Engineer: The target is a phasin protein, with this sequence: MIKSFEEISKTNKEVMDSSLKSYASLTKGMQTIAAEATDFSKSQYETGTAAFEKLTATKSVEKAMEVQTEYAKSAYEAMVAQATKMSELYMNVAKEAFQPFEAFVPAAATPAAKTTK

The starting minibinder is: SGREYRRMERLARKVIDRLREFAEEDGDYEGASYLIDSVIAQFNAFAPVVLALDADDDAANNN

Modelled complex:
């Protein structure tokens, strides 16, 4: 059975509407990712400057080594946490961008998305 | 513009000068050399980030 012209026209409109929603979600998601990267950059600057200020206040090589060791550990942990956070943001942006198309996907193809509601 | 970059550069230089003084006072030349290398590496890692932040500030101030 060939679908009616009205059914084809309605389906095309629904796909266009979902595409527009997906594009809007991607744009917002990319802005969020950019803002997060900017916030991390500011935090890195503040942490680096604070570390230098602590080093200028030390009075021995031994105390300076302690300050630098703590800074290196803290900086590494911050970078790992940031990488995890950015990965989660990217995945959430991709999920939100796909959400308008969920009505066109058979339930057996996305059981996790269906079971979350 | 570039005020945050120059501030960070000035602090890094001050740290290096202090570490050289400590090397002479404590006799720990290897420890001081390690710390100086670490400070230079730290400054180089942050410099591009600080320059990007300065550029954003400059754009906002010009408007």
């Amino acid at each position: 059975m060939i679908k009616s012209f009205e059914e084809i026209s309605k389906t095309n409109k629904e796909v266009m509407d979902s595409s527009l929603k997906s594009y809007a979600s991607l744009t917002k998601g990319m802005q969020t990712i950019a803002a997060e990267a900017t916030d991390f950059s500011k935090s890195q600057y503040e942490t680096g400057t604070a570390a230098f200020e602590k080093l200028t206040a030390t009075k021995s090589v031994e105390k300076a080594m302690e300050v630098q060791t703590e800074y290196a550990k803290s900086a590494y942990e911050a970078m790992v946490a940031q990488a995890t956070k950015m990965s989660e943001l990217y995945m959430n942006v991709a999920k939100e961008a796909f959400q308008p198309f969920e009505a066109f996907v058979p339930a057996a193809a996305t059981p996790a998305a269906k079971t979350t509601k | 513009s570039g005020r945050e970059y120059r501030r960070m550069e000035r602090l890094a230089r001050k740290v290096i000068d202090r570490l050289r003084e400590f090397a002479e006072e404590d006799g720990d030349y290897e420890g001081a050399s390690y710390l100086i290398d670490s400070v230079i590496a730290q400054f180089n890692a942050f410099a591009p980030v600080v320059l990007a932040l300065d550029a954003d500030d400059d754009a906002a101030n010009n408007n």

Analyst: All structures and binding changes here come from a model's prediction of each variant's interface, not from measurement.

Engineer: What does F46D do in the binder's second helix?

Analyst: It is predicted to make little difference, so the starting design remains our baseline. Phenylalanine lies against the target's Q44, G48 and Y71, whereas aspartate only grazes G48. Binder Q42 gains a hydrogen bond to the backbone of target G48, which may offset the lost packing.

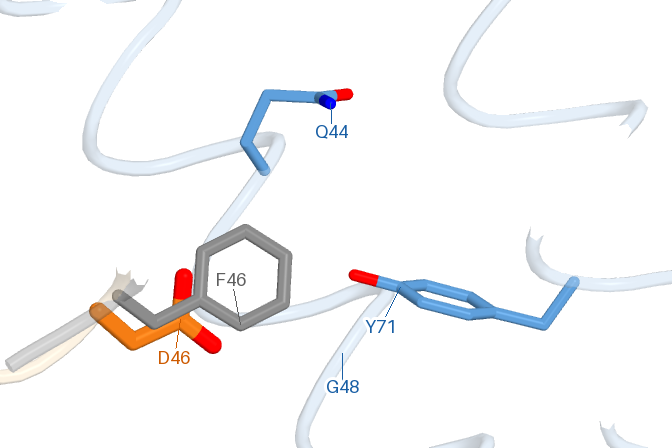
F46D beside target Q44, G48 and Y71, with the old side chain in gray, the new one in orange and target residues in blue. Here and below, any dashes link polar atoms that lie close in one sampled model; the description keeps to bonds found in a majority of the models.

Engineer: And V49Q, a turn further along?

Analyst: Predicted binding stays about level, and valine stays. The side chain trades target S41 for F40. Binder M8 picks up target G48, while binder E4, K14 and F46 lose contacts, with no evident net effect.

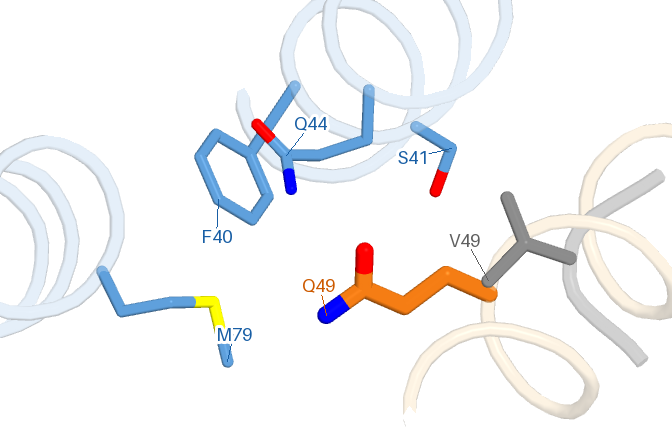
V49Q with target F40, S41, Q44 and M79.

Engineer: What about reversing a charge in the first helix with E4R?

Analyst: That is expected to help greatly, and it becomes the baseline. Glutamate rests on target Y45 and hydrogen-bonds to it. Arginine keeps the packing but loses the bond and sits near the target's K42, another positive charge. Binder K14 and F46 also lose packing, so the contacts don't explain the gain.

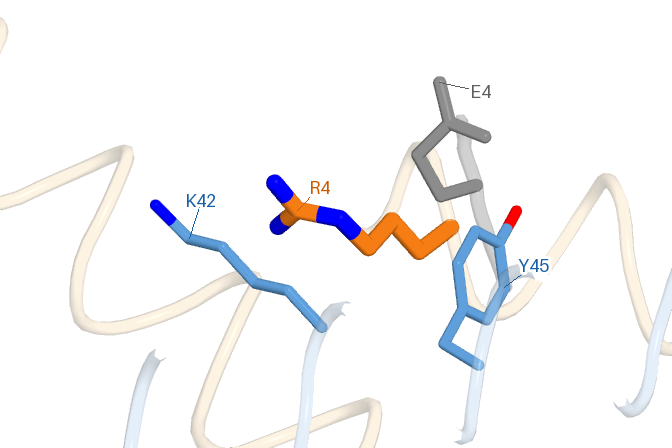
E4R with target K42 and Y45.

Engineer: How does a candidate with Y34E and L53Q fare?

Analyst: The pair is predicted to destabilize the complex severely, so neither is kept. Binder Y34 leans on target M65, which glutamate hardly reaches, and binder D28 loses target V61. Glutamine at 53 still meets target S41 and K42, as leucine does. Making both sites more polar plausibly costs hydrophobic burial, but their shares can't be separated.

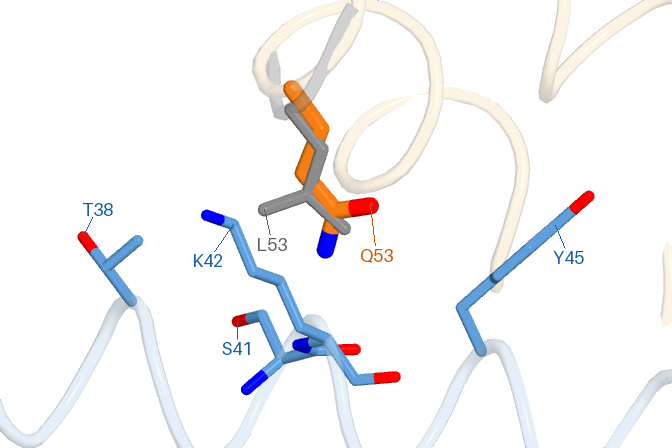
L53Q with target T38, S41, K42 and Y45.

Engineer: Does L35I in the second helix change anything?

Analyst: No appreciable change in binding is expected, and the baseline holds. Isoleucine retains leucine's contact with target A64 and M65 but loses Q68, and binder D28 comes away from target V61. Keeping a hydrophobic group on that nonpolar patch may be enough.

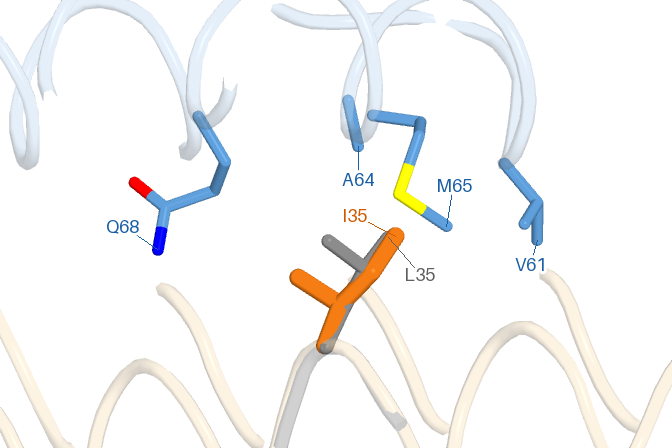
L35I with target V61, A64, M65 and Q68.

Engineer: Suppose R4L comes together with V39Y.

Analyst: This is expected to hurt badly, and both are dropped. Leucine at 4 stays on target Y45 and hydrogen-bonds to it through its backbone. Valine at 39 touches target F52, while tyrosine also reaches L55 and bonds to Q68. However, binder A12 and Q42 lose target F52, and binder M8 loses target T49. The large ring may crowd its neighbours off the surface, though losing R4 could matter too.

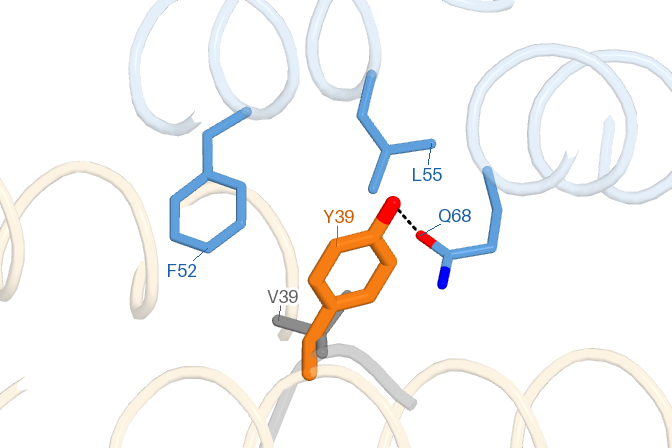
V39Y with target F52, L55 and Q68.

Engineer: What happens with R18W in the first helix?

Analyst: A large destabilization is predicted, so arginine stays. It lies along target T56 and hydrogen-bonds to the backbone of T58, in a target loop. Tryptophan loses that bond and only skims target L55 and T56. A rigid ring probably can't replace a long, flexible donor reaching for exposed backbone.

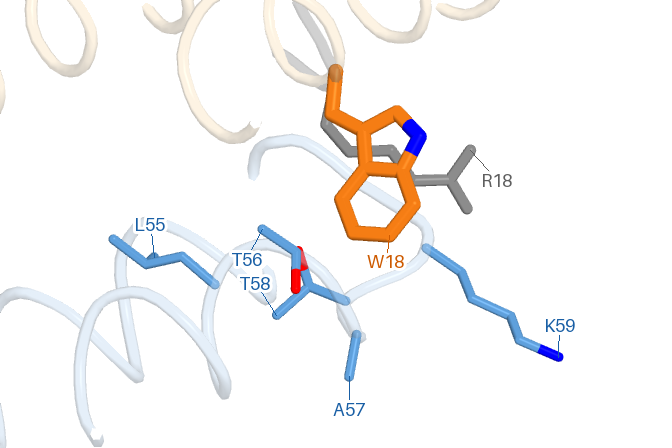
R18W with the target stretch from L55 to K59.

Engineer: And K14R, one turn earlier?

Analyst: It is expected neither to help nor to hurt, and isn't adopted. Either side chain makes only glancing contact with target T56. The charge is unchanged, and the position appears peripheral.

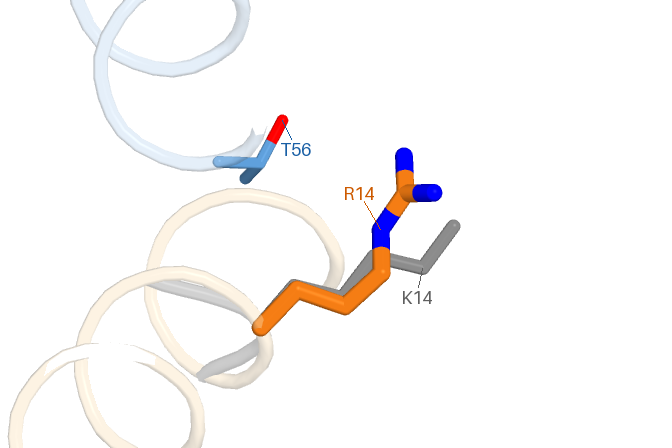
K14R with target T56.

Engineer: What about A32L with L35E, both in the second helix?

Analyst: Together they are expected to hurt, leaving the baseline as it is. Leucine at 32 sits more fully on target V61 than alanine does, but glutamate at 35 keeps only target M65, losing A64 and Q68. Binder F22, D28 and Y34 lose contacts too. Since isoleucine is tolerated at 35, a charge on this nonpolar patch is a likely cause, though it isn't isolated.

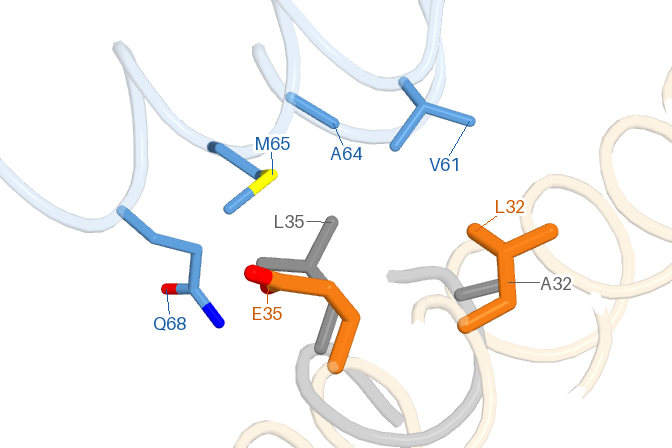
L35E and A32L with target V61, A64, M65 and Q68.

Engineer: How about one mutation in each helix, F22D and Q42M?

Analyst: That candidate is predicted to destabilize the complex greatly and is set aside. In the baseline, binder F22 covers target T58 through V61, while binder Q42 nestles against target F52 and Y71 and hydrogen-bonds to Q68. The variant can't be placed reliably, so its contacts are unknown. Losing the ring's cover or the amide's bond could each contribute.

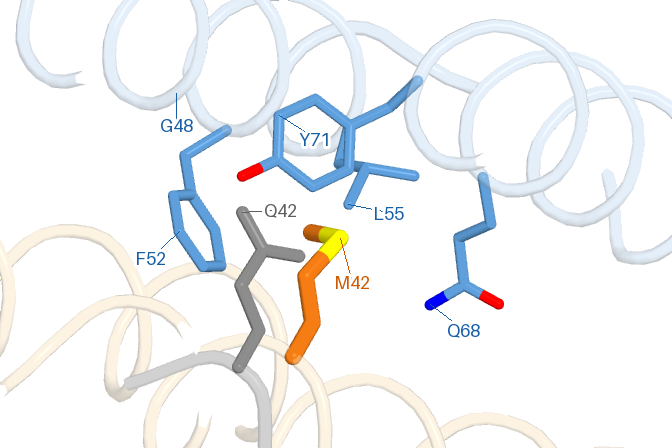
Q42M with target G48, F52, L55, Q68 and Y71.

Engineer: What do L19F and F22R do in the first helix?

Analyst: They are expected to hurt, and neither carries forward. Phenylalanine at 19 meets target A64 more fully than leucine. Arginine at 22 contacts target K59 and bonds to its backbone, but gives up T58, S60 and V61. Binder R18 also shifts its backbone bond from target T58 to T56. Reduced coverage around the loop may outweigh the packing gained elsewhere, with either mutation potentially responsible.

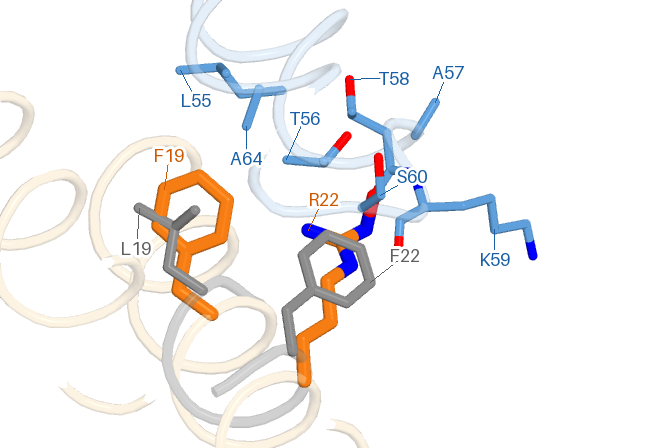
F22R and L19F with target L55 through S60 and A64.

Engineer: And F22L by itself?

Analyst: Leucine is predicted to stabilize the complex, and it joins R4 in the baseline. It touches target K59 and S60, a smaller footprint than phenylalanine's, but binder D26 now settles against target S60 and V61. A smaller hydrophobic side chain may let the end of the binder's helix approach the loop.

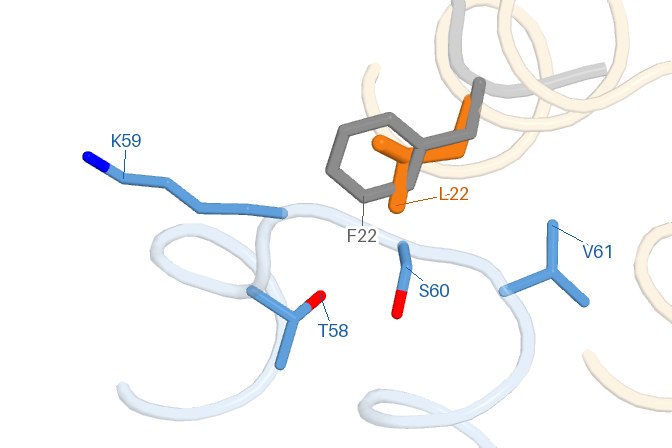
F22L with target T58, K59, S60 and V61.

Engineer: What if two leucines become charged, with L11K and L53E?

Analyst: The prediction is a less stable complex, so both leucines stay. Lysine at 11 preserves contact with target T49 and F52 and turns the packing on target E53 into a salt bridge. The binder's new glutamate at 53 loses target S41 and scarcely meets K42, and binder R7 loses its bond to target T49. The salt bridge may not repay those losses and the cost of taking charges out of water.

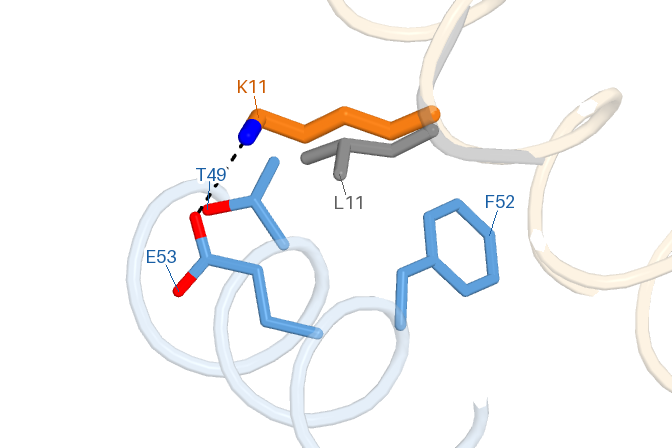
L11K with target T49, F52 and E53.

Engineer: How does the binder respond to V15A with F46L?

Analyst: The combination is expected to help, and both enter the baseline. Alanine at 15 keeps target L55 but loses F52 and T56. Leucine at 46 fits against target Q44 and G48, where phenylalanine only brushes Q44 and Y71. Binder L22 gains target T58 and binder Q42 bonds to the backbone of target G48, although binder L11 loses target T49 and F52. Smaller side chains may seat the helices better, but neither mutation can take the credit alone.

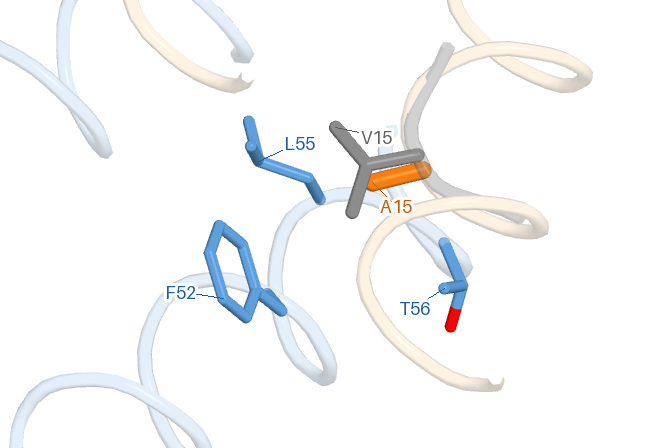
V15A with target F52, L55 and T56.

Engineer: What does L11V do on that background?

Analyst: Predicted stability is essentially unchanged, so leucine remains. Valine keeps target E53 and adds F52. Meanwhile binder R7 and M8 lose target T49, and M8 gains target Y45, so the changes may cancel out.

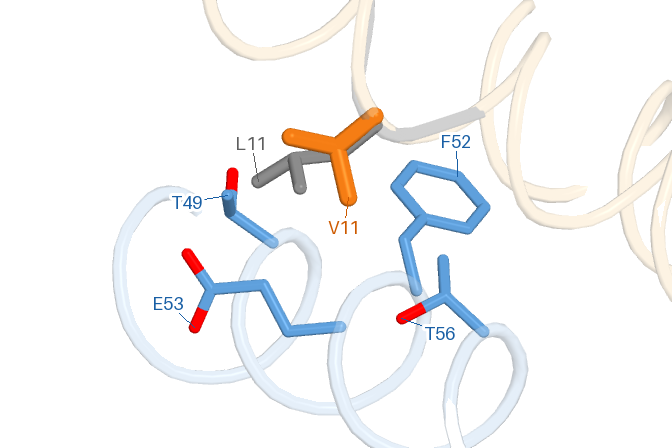
L11V with target T49, F52, E53 and T56.

Engineer: And A32M paired with Q42L?

Analyst: This candidate is predicted to destabilize the complex and isn't kept. Methionine at 32 makes fuller contact with target V61, but binder D26 loses its backbone bond there, and binder D28 and Y34 lose packing. Leucine at 42 still meets target F52 and Y71 but can't form glutamine's hydrogen bonds to G48 and Q68. The missing bonds, crowding at 32, or both could be responsible.

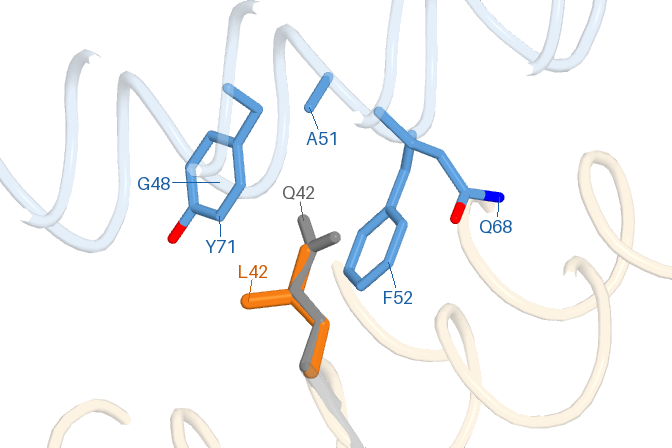
Q42L with target G48, A51, F52, Q68 and Y71.

Engineer: What about Y34L in the second helix?

Analyst: It is expected to be roughly neutral, and tyrosine stays. Tyrosine rests on target M65, while leucine finds no lasting contact. That packing therefore seems dispensable here, suggesting that the earlier Y34E and L53Q penalty involves the added charge or the change at 53.

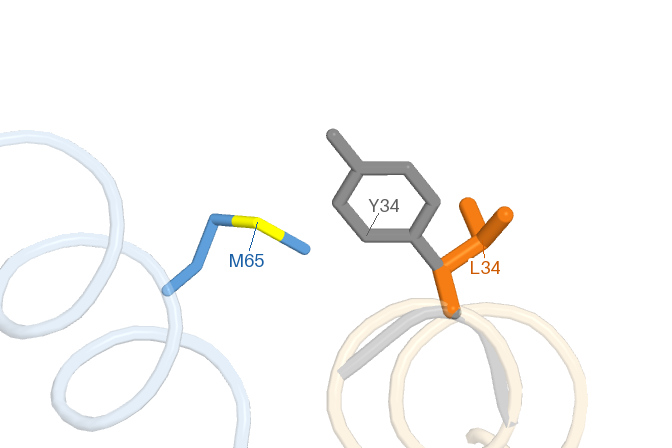
Y34L with target M65.

Engineer: Which design ranks highest overall?

Analyst: The one carrying E4R, V15A, F22L and F46L, which is predicted to form a far more stable complex than the start. Its sequence is: SGRRYRRMERLARKAIDRLRELAEEDGDYEGASYLIDSVIAQFNALAPVVLALDADDDAANNN

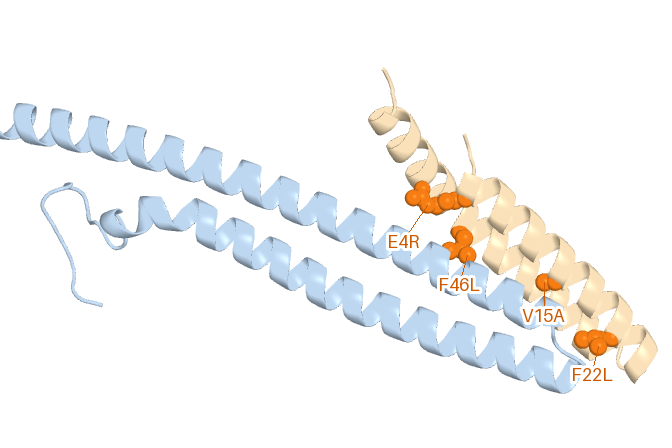
The whole final complex, with the target in pale blue, the binder in pale orange and side chains that differ from the start as orange spheres.

Engineer: So what does this target want from a binder?

Analyst: The predictions favor compact nonpolar side chains along the target's helices. Binder M8, A12 and V39 surround target F52, and binder L35 covers target A64 and M65, where isoleucine also serves. Binder A15 and L46 are favored as a pair, though position 46 tolerates aspartate in the starting design. Beside target Y45, arginine at binder position 4 is strongly preferred to glutamate, for unclear reasons.

At the target's loop, they favor leucine at binder position 22 and arginine at 18, with its bond to the backbone. Glutamine at 42 also looks worth keeping for its bonds to target G48 and Q68. Binder positions 11, 14, 34 and 49 each accept some change.

The clearest thing to avoid is tryptophan at 18. With less certainty, because the mutations come in pairs, the predictions also disfavor extra bulk at 19, 32 or 39, charges at 11, 22, 34 or 35, polar replacements for L53, and nonpolar replacements for Q42.